# Nanobody swaps against a T9SS type A sorting domain-containing protein

The target, a bacterial T9SS type A sorting domain-containing protein: MTYQFVPYACDSTWMITSTREIDKEKVKIYPNPTNEMVHIDGINTDVEYQLYSLSSQIIKQGTTTNKAIDLENAGFFILKVKVDGKWIIKSVVKIE

The starting nanobody, numbered sequentially along the chain like the target: EVQLVESGGGLVQAGGSLRLSCVASGIEEFLEMMAWYRQPPGNERDWVATIFKSKIAYADSVKGRFTVSRDNAKNTLYLQMNSLEPEDTATYYCWDLLFDIWGQGTLVTVSS

A model of the two together, with the target as the first chain:
Amino acid sequence: MTYQFVPYACDSTWMITSTREIDKEKVKIYPNPTNEMVHIDGINTDVEYQLYSLSSQIIKQGTTTNKAIDLENAGFFILKVKVDGKWIIKSVVKIE
Amino acid sequence: EVQLVESGGGLVQAGGSLRLSCVASGIEEFLEMMAWYRQPPGNERDWVATIFKSKIAYADSVKGRFTVSRDNAKNTLYLQMNSLEPEDTATYYCWDLLFDIWGQGTLVTVSS
């Protein structure tokens, strides 16, 4: 999320967007845990993603379809998604 | 600016121990997923261990000998290496998933 400065002051926050960080709280992964696929809320269009195991190996990558990612196996995964040009990390758990 | 700096490498005899450090700077809240890799001379980088929040995973070749830990207050990732063998000789790198950045590496040489 881009941060906006206070309009009347020239101070240390004079950078209009003092941080250009994506507000990762805007982007939600649900359901989590899931028994099928995960959906991404907080995005307007499909996004690039990379799904990692805990051994840091890429399991699956591409662009989401209908803002969702199909998880083929149960387990704990680390999901890296690119939103507005920046990557964010989310944990994903698939059961059953 | 986001930077990772490894330290603690050196020369050690087989059976010895060494503790590596990886200090992250320019990062808020981002020791979420970090990993240790190593590159033996003339070979490709091999995965060693990963920490993500409270979860830790190890390569089979180092299980029981290496331990990952983290000091959140110092923004530092550690690799405790015990029972070192000559095959552990490598440049050790830390890696951060979010920024996809690597440190410069620290050389560990294990002599027989």

All structures and effects described here come from computational prediction, and none is measured.

## F30L and L98F

Together, F30L in CDR1 and L98F in CDR3 are predicted to weaken binding relative to the starting design, the first parent. Binder F30 has no stable contact to lose, while L98 lies against target W87, I88 and I89. The variant cannot be placed reliably on the target. A rigid ring may fit that strand less well than leucine, but either swap could be responsible, and neither is kept.

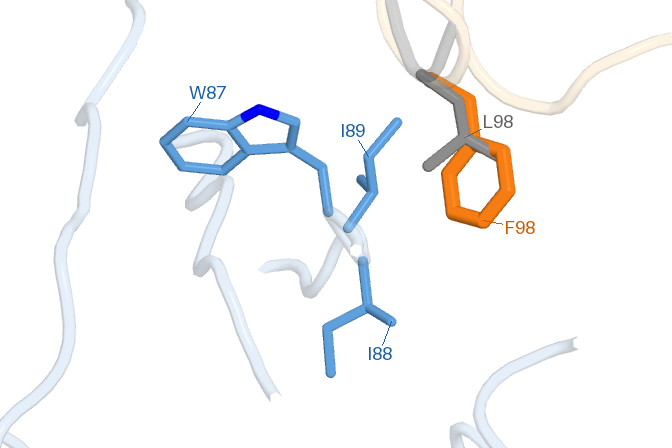
L98F laid onto the parent's pose beside target W87, I88 and I89, with the old side chain gray, the new one orange and target residues blue. In every panel, a dashed line is a polar contact in that particular model; the text counts only contacts that most of the models share.

## W95Q

With W95Q in CDR3, the modelled interaction gets much weaker. The tryptophan only grazes target Y52 and S56, yet with glutamine there the binding pose becomes uncertain. Such light contacts do not explain so large a loss. The parent keeps W95.

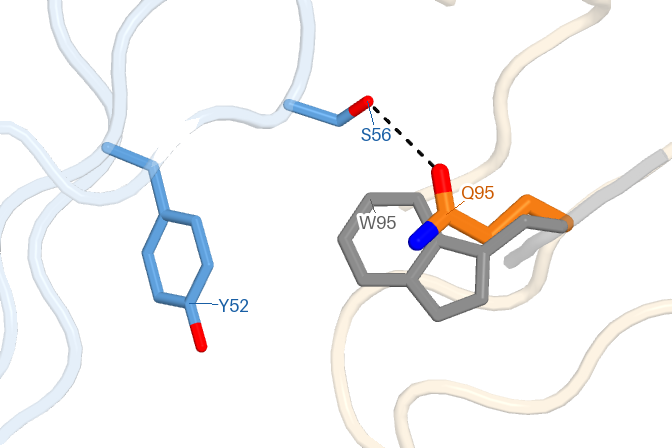
W95Q with target Y52 and S56.

## M33F and K55R

M33F in CDR1 and K55R in CDR2 are jointly predicted to strengthen binding. Binder F33 rests on target S56 and I78, as methionine does, and its broad ring may cover that surface more fully. Binder R55 keeps the lysine's contact with target F76, though not the one with L54. The gain cannot be assigned to either swap alone, and both enter the parent.

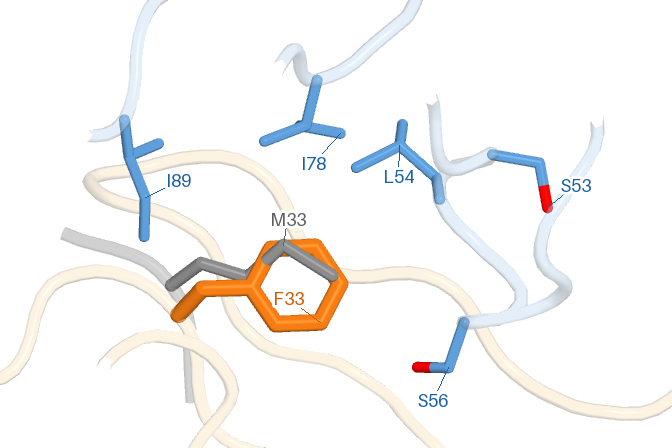
M33F among target S53, L54, S56, I78 and I89.

## W95S

W95S leaves the modelled interaction about as strong as before. Serine gives up the tryptophan's faint contact with target Y52 and S56, and its neighbours rearrange. Binder F33 trades target S56 for Y52, binder L97 stops pressing against target Y52 and K80, and binder D100 forms a salt bridge with K80. These changes may offset one another. The swap is not carried forward.

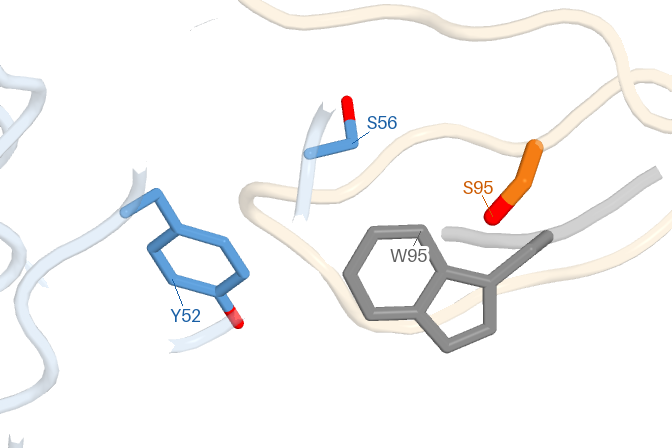
W95S with target Y52 and S56.

## E29D and A57D

The pairing of E29D in CDR1 with A57D in CDR2 is predicted to weaken binding greatly. In the parent, binder E29 forms a salt bridge with target R20, and A57 brushes target L54. The variant has no dependable pose. A shorter acid may struggle to reach the arginine, and a charge beside leucine may be costly, but the two effects cannot be separated. Both swaps are dropped.

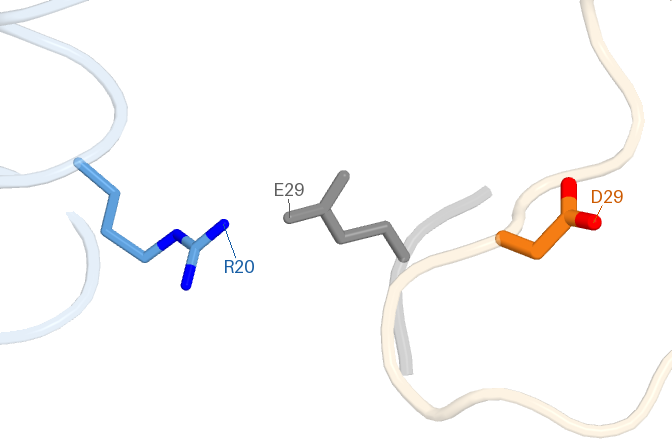
E29D laid onto the parent's pose near target R20.

## K53E

The modelled interaction gets stronger with K53E in CDR2. Neither lysine nor glutamate holds a lasting contact with the target, so contacts do not account for the gain. One possibility is that the charge reversal suits a target face bearing several basic residues. E53 joins the parent.

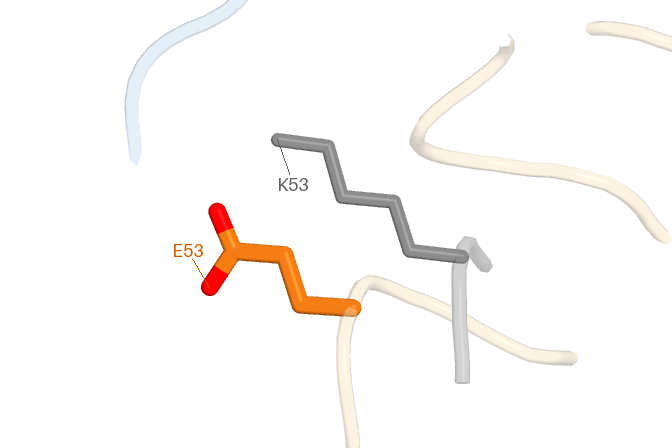
K53E, with no target residue close enough to draw.

## E32L

E32L in CDR1 is predicted to weaken binding. The glutamate's salt bridge with target K24 gives way to a glancing contact between leucine and target I89, and the pose shifts. Binder F33 gains target Y52 and I89 but loses S56, while binder L97 gains S56 but no longer lies against K80 and I89. The charge pair probably helps position the nanobody, and E32 stays.

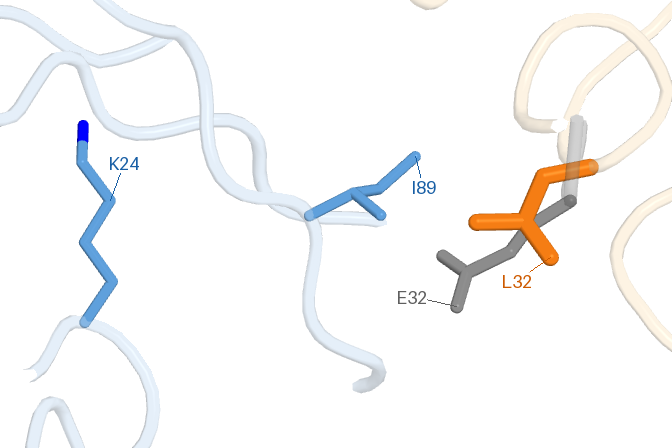
E32L with target K24 and I89.

## L97G

Removing a CDR3 side chain through L97G makes the modelled interaction stronger. Leucine sits against target Y52, K80 and I89, whereas glycine retains only the backbone hydrogen bond to K80. Binder F33 now reaches target Y52 and I89 while still touching S56 and I78, although binder Y37 loses target S56. The likely reading is that glycine makes room for the ring to settle against the target's strands. G97 is carried forward.

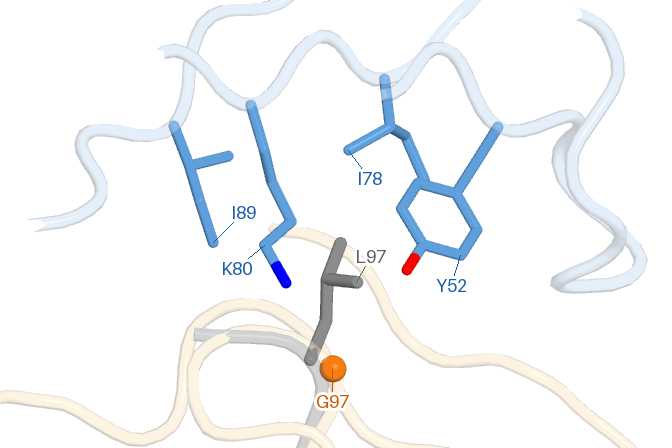
L97G with target Y52, I78, K80 and I89.

## R55V and G97W

Combining R55V in CDR2 with G97W in CDR3 is predicted to weaken binding sharply. Valine still touches target L54, as this parent's arginine does, but falls short of F76. Tryptophan keeps the backbone bond to target K80 and adds contacts with W87 and I89. However, the pose shifts, binder W95 leaves target S56, and binder L98 loses its own backbone bond to K80. Crowding at 97, shortening at 55 or both may be the cause. The parent is unchanged.

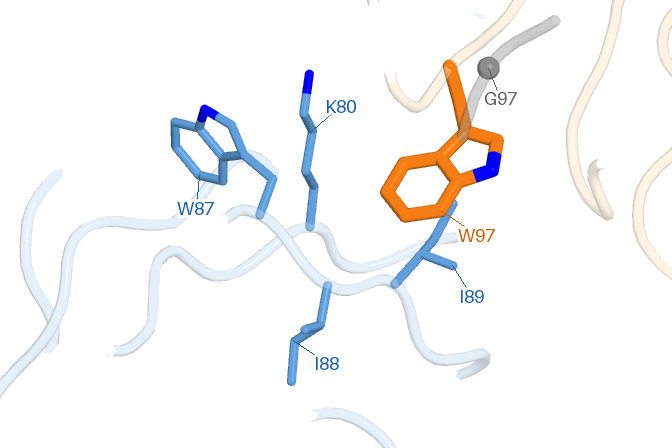
G97W with target K80, W87, I88 and I89.

## F33V

The modelled interaction becomes far weaker with F33V. The parent's phenylalanine spans target Y52, S56, I78 and I89, and with valine no convincing pose emerges. Valine is also hydrophobic, so the loss suggests that this site needs reach and surface area as well. F33 remains.

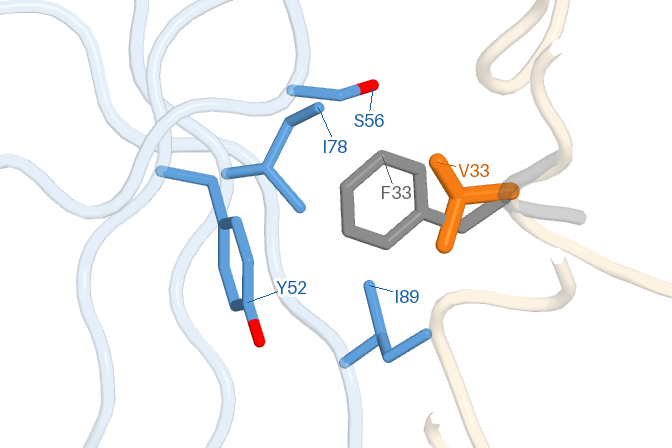
F33V laid onto the parent's pose among target Y52, S56, I78 and I89.

## I56T

I56T in CDR2 makes no appreciable difference to predicted binding. Neither side chain engages the target consistently, which fits a position able to accept a more polar residue. The parent retains isoleucine.

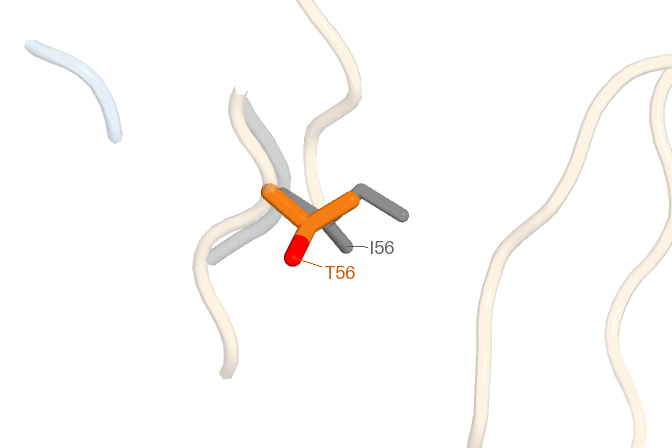
I56T, with no target residue near enough to show.

## F33D

F33D is predicted to weaken binding severely. The ring that covers target Y52, S56, I78 and I89 becomes a short acid, and the nanobody's placement is no longer reliable. Aspartate shares valine's lack of reach and would also bring a charge onto a largely hydrophobic patch. The swap is set aside.

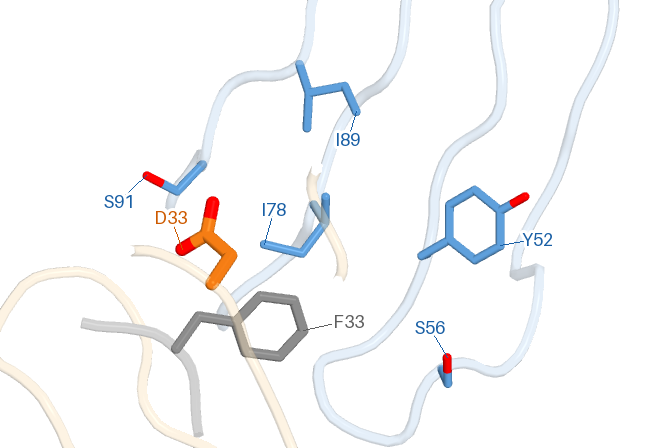
F33D among target Y52, S56, I78, I89 and S91.

## E29D and G97P

When E29D accompanies G97P, the modelled interaction gets much weaker. Binder E29 both lies along target R20 and pairs with its charge, while the shorter aspartate does neither. Proline keeps the backbone bond to target K80 and touches Y52, but binder W95 loses Y52 and binder F33 loses target S56. The missing salt bridge and an intruding proline ring are both plausible causes. Neither swap is kept.

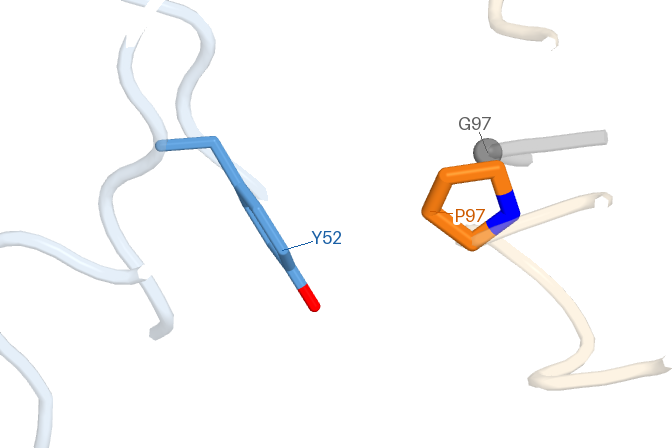
G97P beside target Y52.

## E32I and W95D

Predicted binding weakens with E32I and W95D together. Isoleucine exchanges the salt bridge to target K24 for contact with I89. Aspartate makes no lasting contact, whereas this parent's W95 rests on target Y52 and S56. Binder F33 also loses target S56, and a new salt bridge from binder D100 to target K80 does not appear to compensate. The result agrees with E32L, though the swaps' shares are unknown. The parent stands.

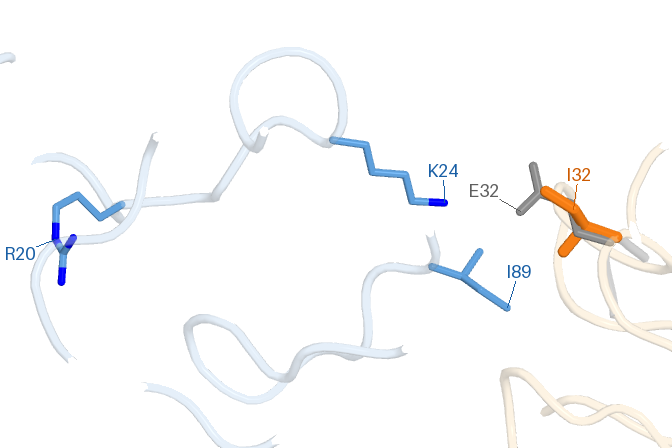
E32I with target R20, K24 and I89.

## W95S with E53 and G97 in the parent

On this parent, W95S is predicted to weaken binding greatly. Serine loses the tryptophan's contacts with target Y52 and S56, and the pose moves. Binder F33 leaves target Y52, binder R55 leaves target L54, and the hydrogen bond to target S56 from binder T50 disappears as one from binder Y37 forms.

The same swap is neutral in the earlier parent, where W95 only skims the target. The interface may rely more on the tryptophan once L97 is gone, although the parents also differ at 53. W95 is retained.

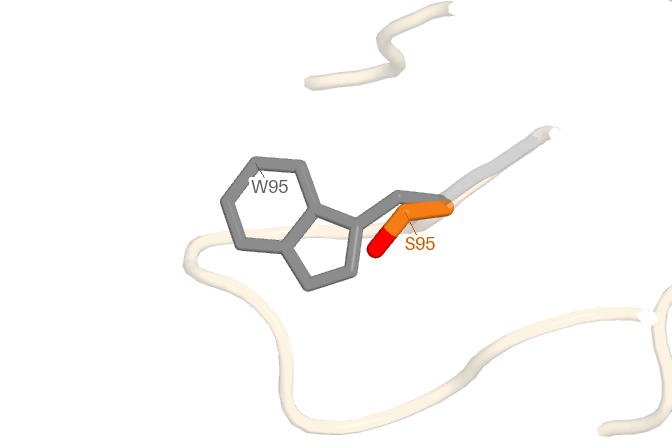
W95S, with the parent laid onto the variant's pose and no target residue close enough to draw.

## W95F

W95F makes the modelled interaction weaker, though less so than serine does on this parent. Phenylalanine is aromatic but does not hold the contacts with target Y52 and S56. The pose shifts, and binder D100 pairs with target K80. The larger indole seems necessary to reach the target here, so it stays.

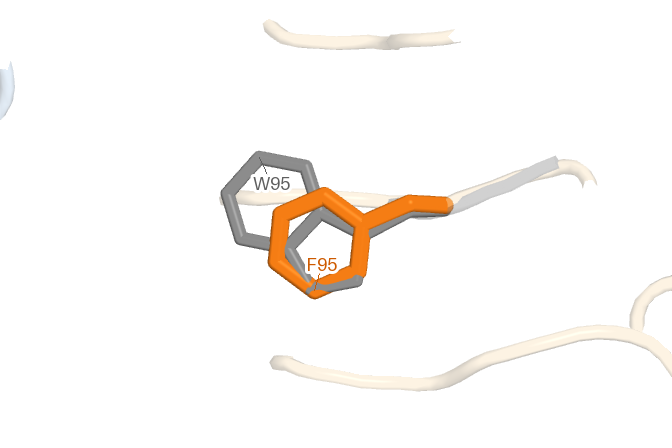
W95F, with the parent laid onto the variant's pose and no target residue near enough to show.

## T50E

A large drop in predicted binding follows T50E in CDR2. Threonine rests on target L54 and hydrogen bonds to its backbone and to S56. Glutamate still touches L54 and bonds to S56, but its backbone partners become target S55 and S56. Binder W47 gains a bond to target S56, and binder A57 loses target L54. Despite the new bonds, a longer, charged side chain may be costly to bury against this loop. T50 is kept.

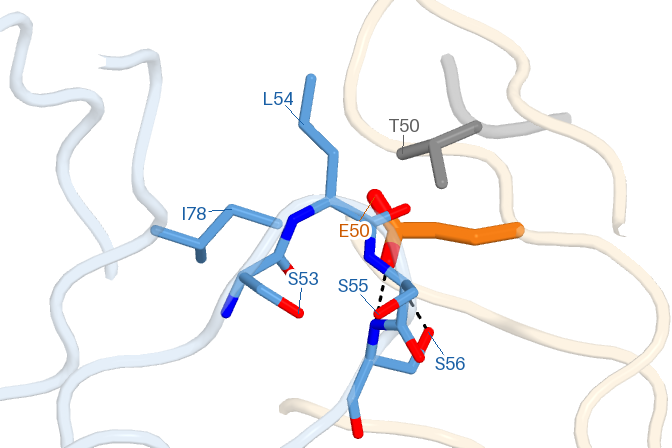
T50E with target S53, L54, S55, S56 and I78.

## F33L and R55M

The modelled interaction gets far weaker with F33L and R55M. Binder L33 keeps target I78 and I89 but misses Y52 and S56, and binder M55 keeps target F76 but misses L54. Binder L98 also loses its backbone bond to target K80. Both replacements cover less of the target, so neither can be singled out, and both are discarded.

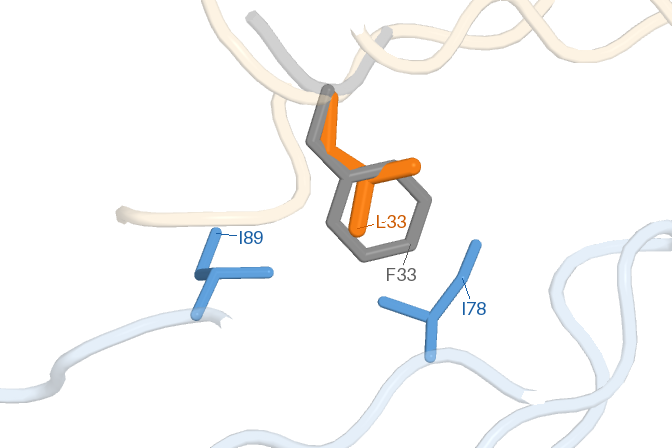
F33L near target I78 and I89, with the parent laid onto the variant's pose.

## T50P and L98S

T50P in CDR2 and L98S in CDR3 are together predicted to weaken binding heavily, leaving the pose in doubt. Proline lacks the hydroxyl that suits threonine to bonding with target L54 and S56. Serine could in principle keep leucine's backbone bond to target K80, but offers little surface for W87 and I89. Either loss could matter, and the parent is unchanged.

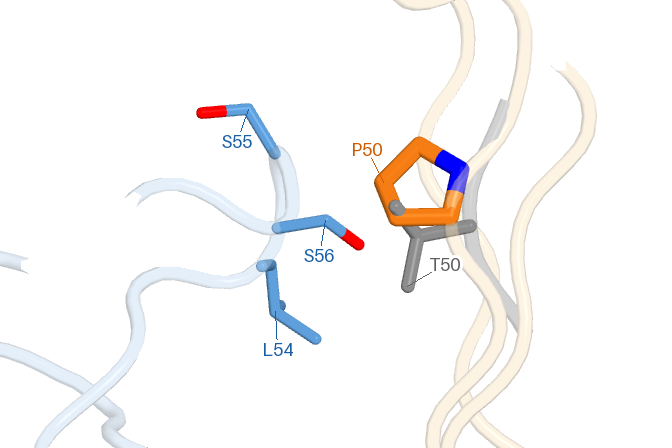
T50P laid onto the parent's pose beside target L54, S55 and S56.

## The resulting design and what the target favors

The best design carries M33F, K53E, K55R and L97G. Its interface is confidently modelled, and its predicted binding is far stronger than that of the start.

Its sequence: EVQLVESGGGLVQAGGSLRLSCVASGIEEFLEFMAWYRQPPGNERDWVATIFESRIAYADSVKGRFTVSRDNAKNTLYLQMNSLEPEDTATYYCWDGLFDIWGQGTLVTVSS

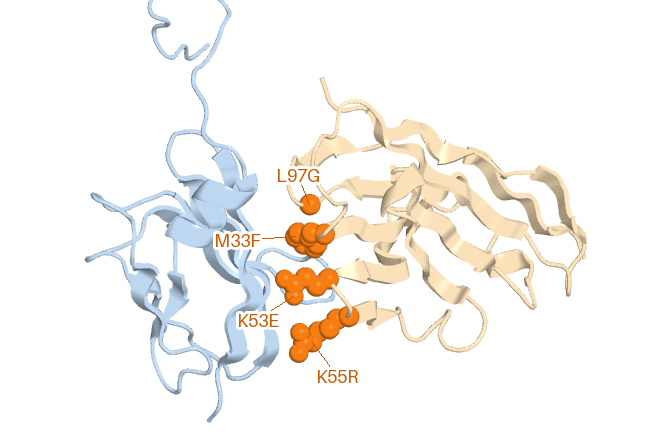
The whole final complex, with the target pale blue, the binder pale orange and the side chains that differ from the start as orange spheres.

The predictions favor aromatic coverage of the target's strands. Binder F33 spans target Y52, S56, I78 and I89, and binder W95 adds contact with Y52 and S56. Binder F52, never varied, covers target F76, I78, I89 and S91. Beside the rings, the preferred residue at binder 97 is glycine, which appears to leave them room. Binder G97 and L98 both bond to target K80 through their backbones, and the leucine lies against target W87 and I89.

At the target's L54–S56 loop, the models favor a small, neutral hydrogen-bonding residue at binder 50, flanked by binder W47 and A57. A long arginine at binder 55 reaches both target L54 and F76, although its contribution is never isolated. Glutamates at binder 29 and 32 pair with the target's helical R20 and K24, with firmer evidence for 32. Glutamate is also preferred to lysine at binder 53, without direct contact, and binder 56 tolerates threonine.

The predictions argue against shrinking binder 33, shrinking 95 in the final design, lengthening and charging 50, or trading the acid at 32 for a hydrophobic residue. Restoring bulk at 97 also looks unfavorable, though tryptophan and proline appear there only alongside other swaps.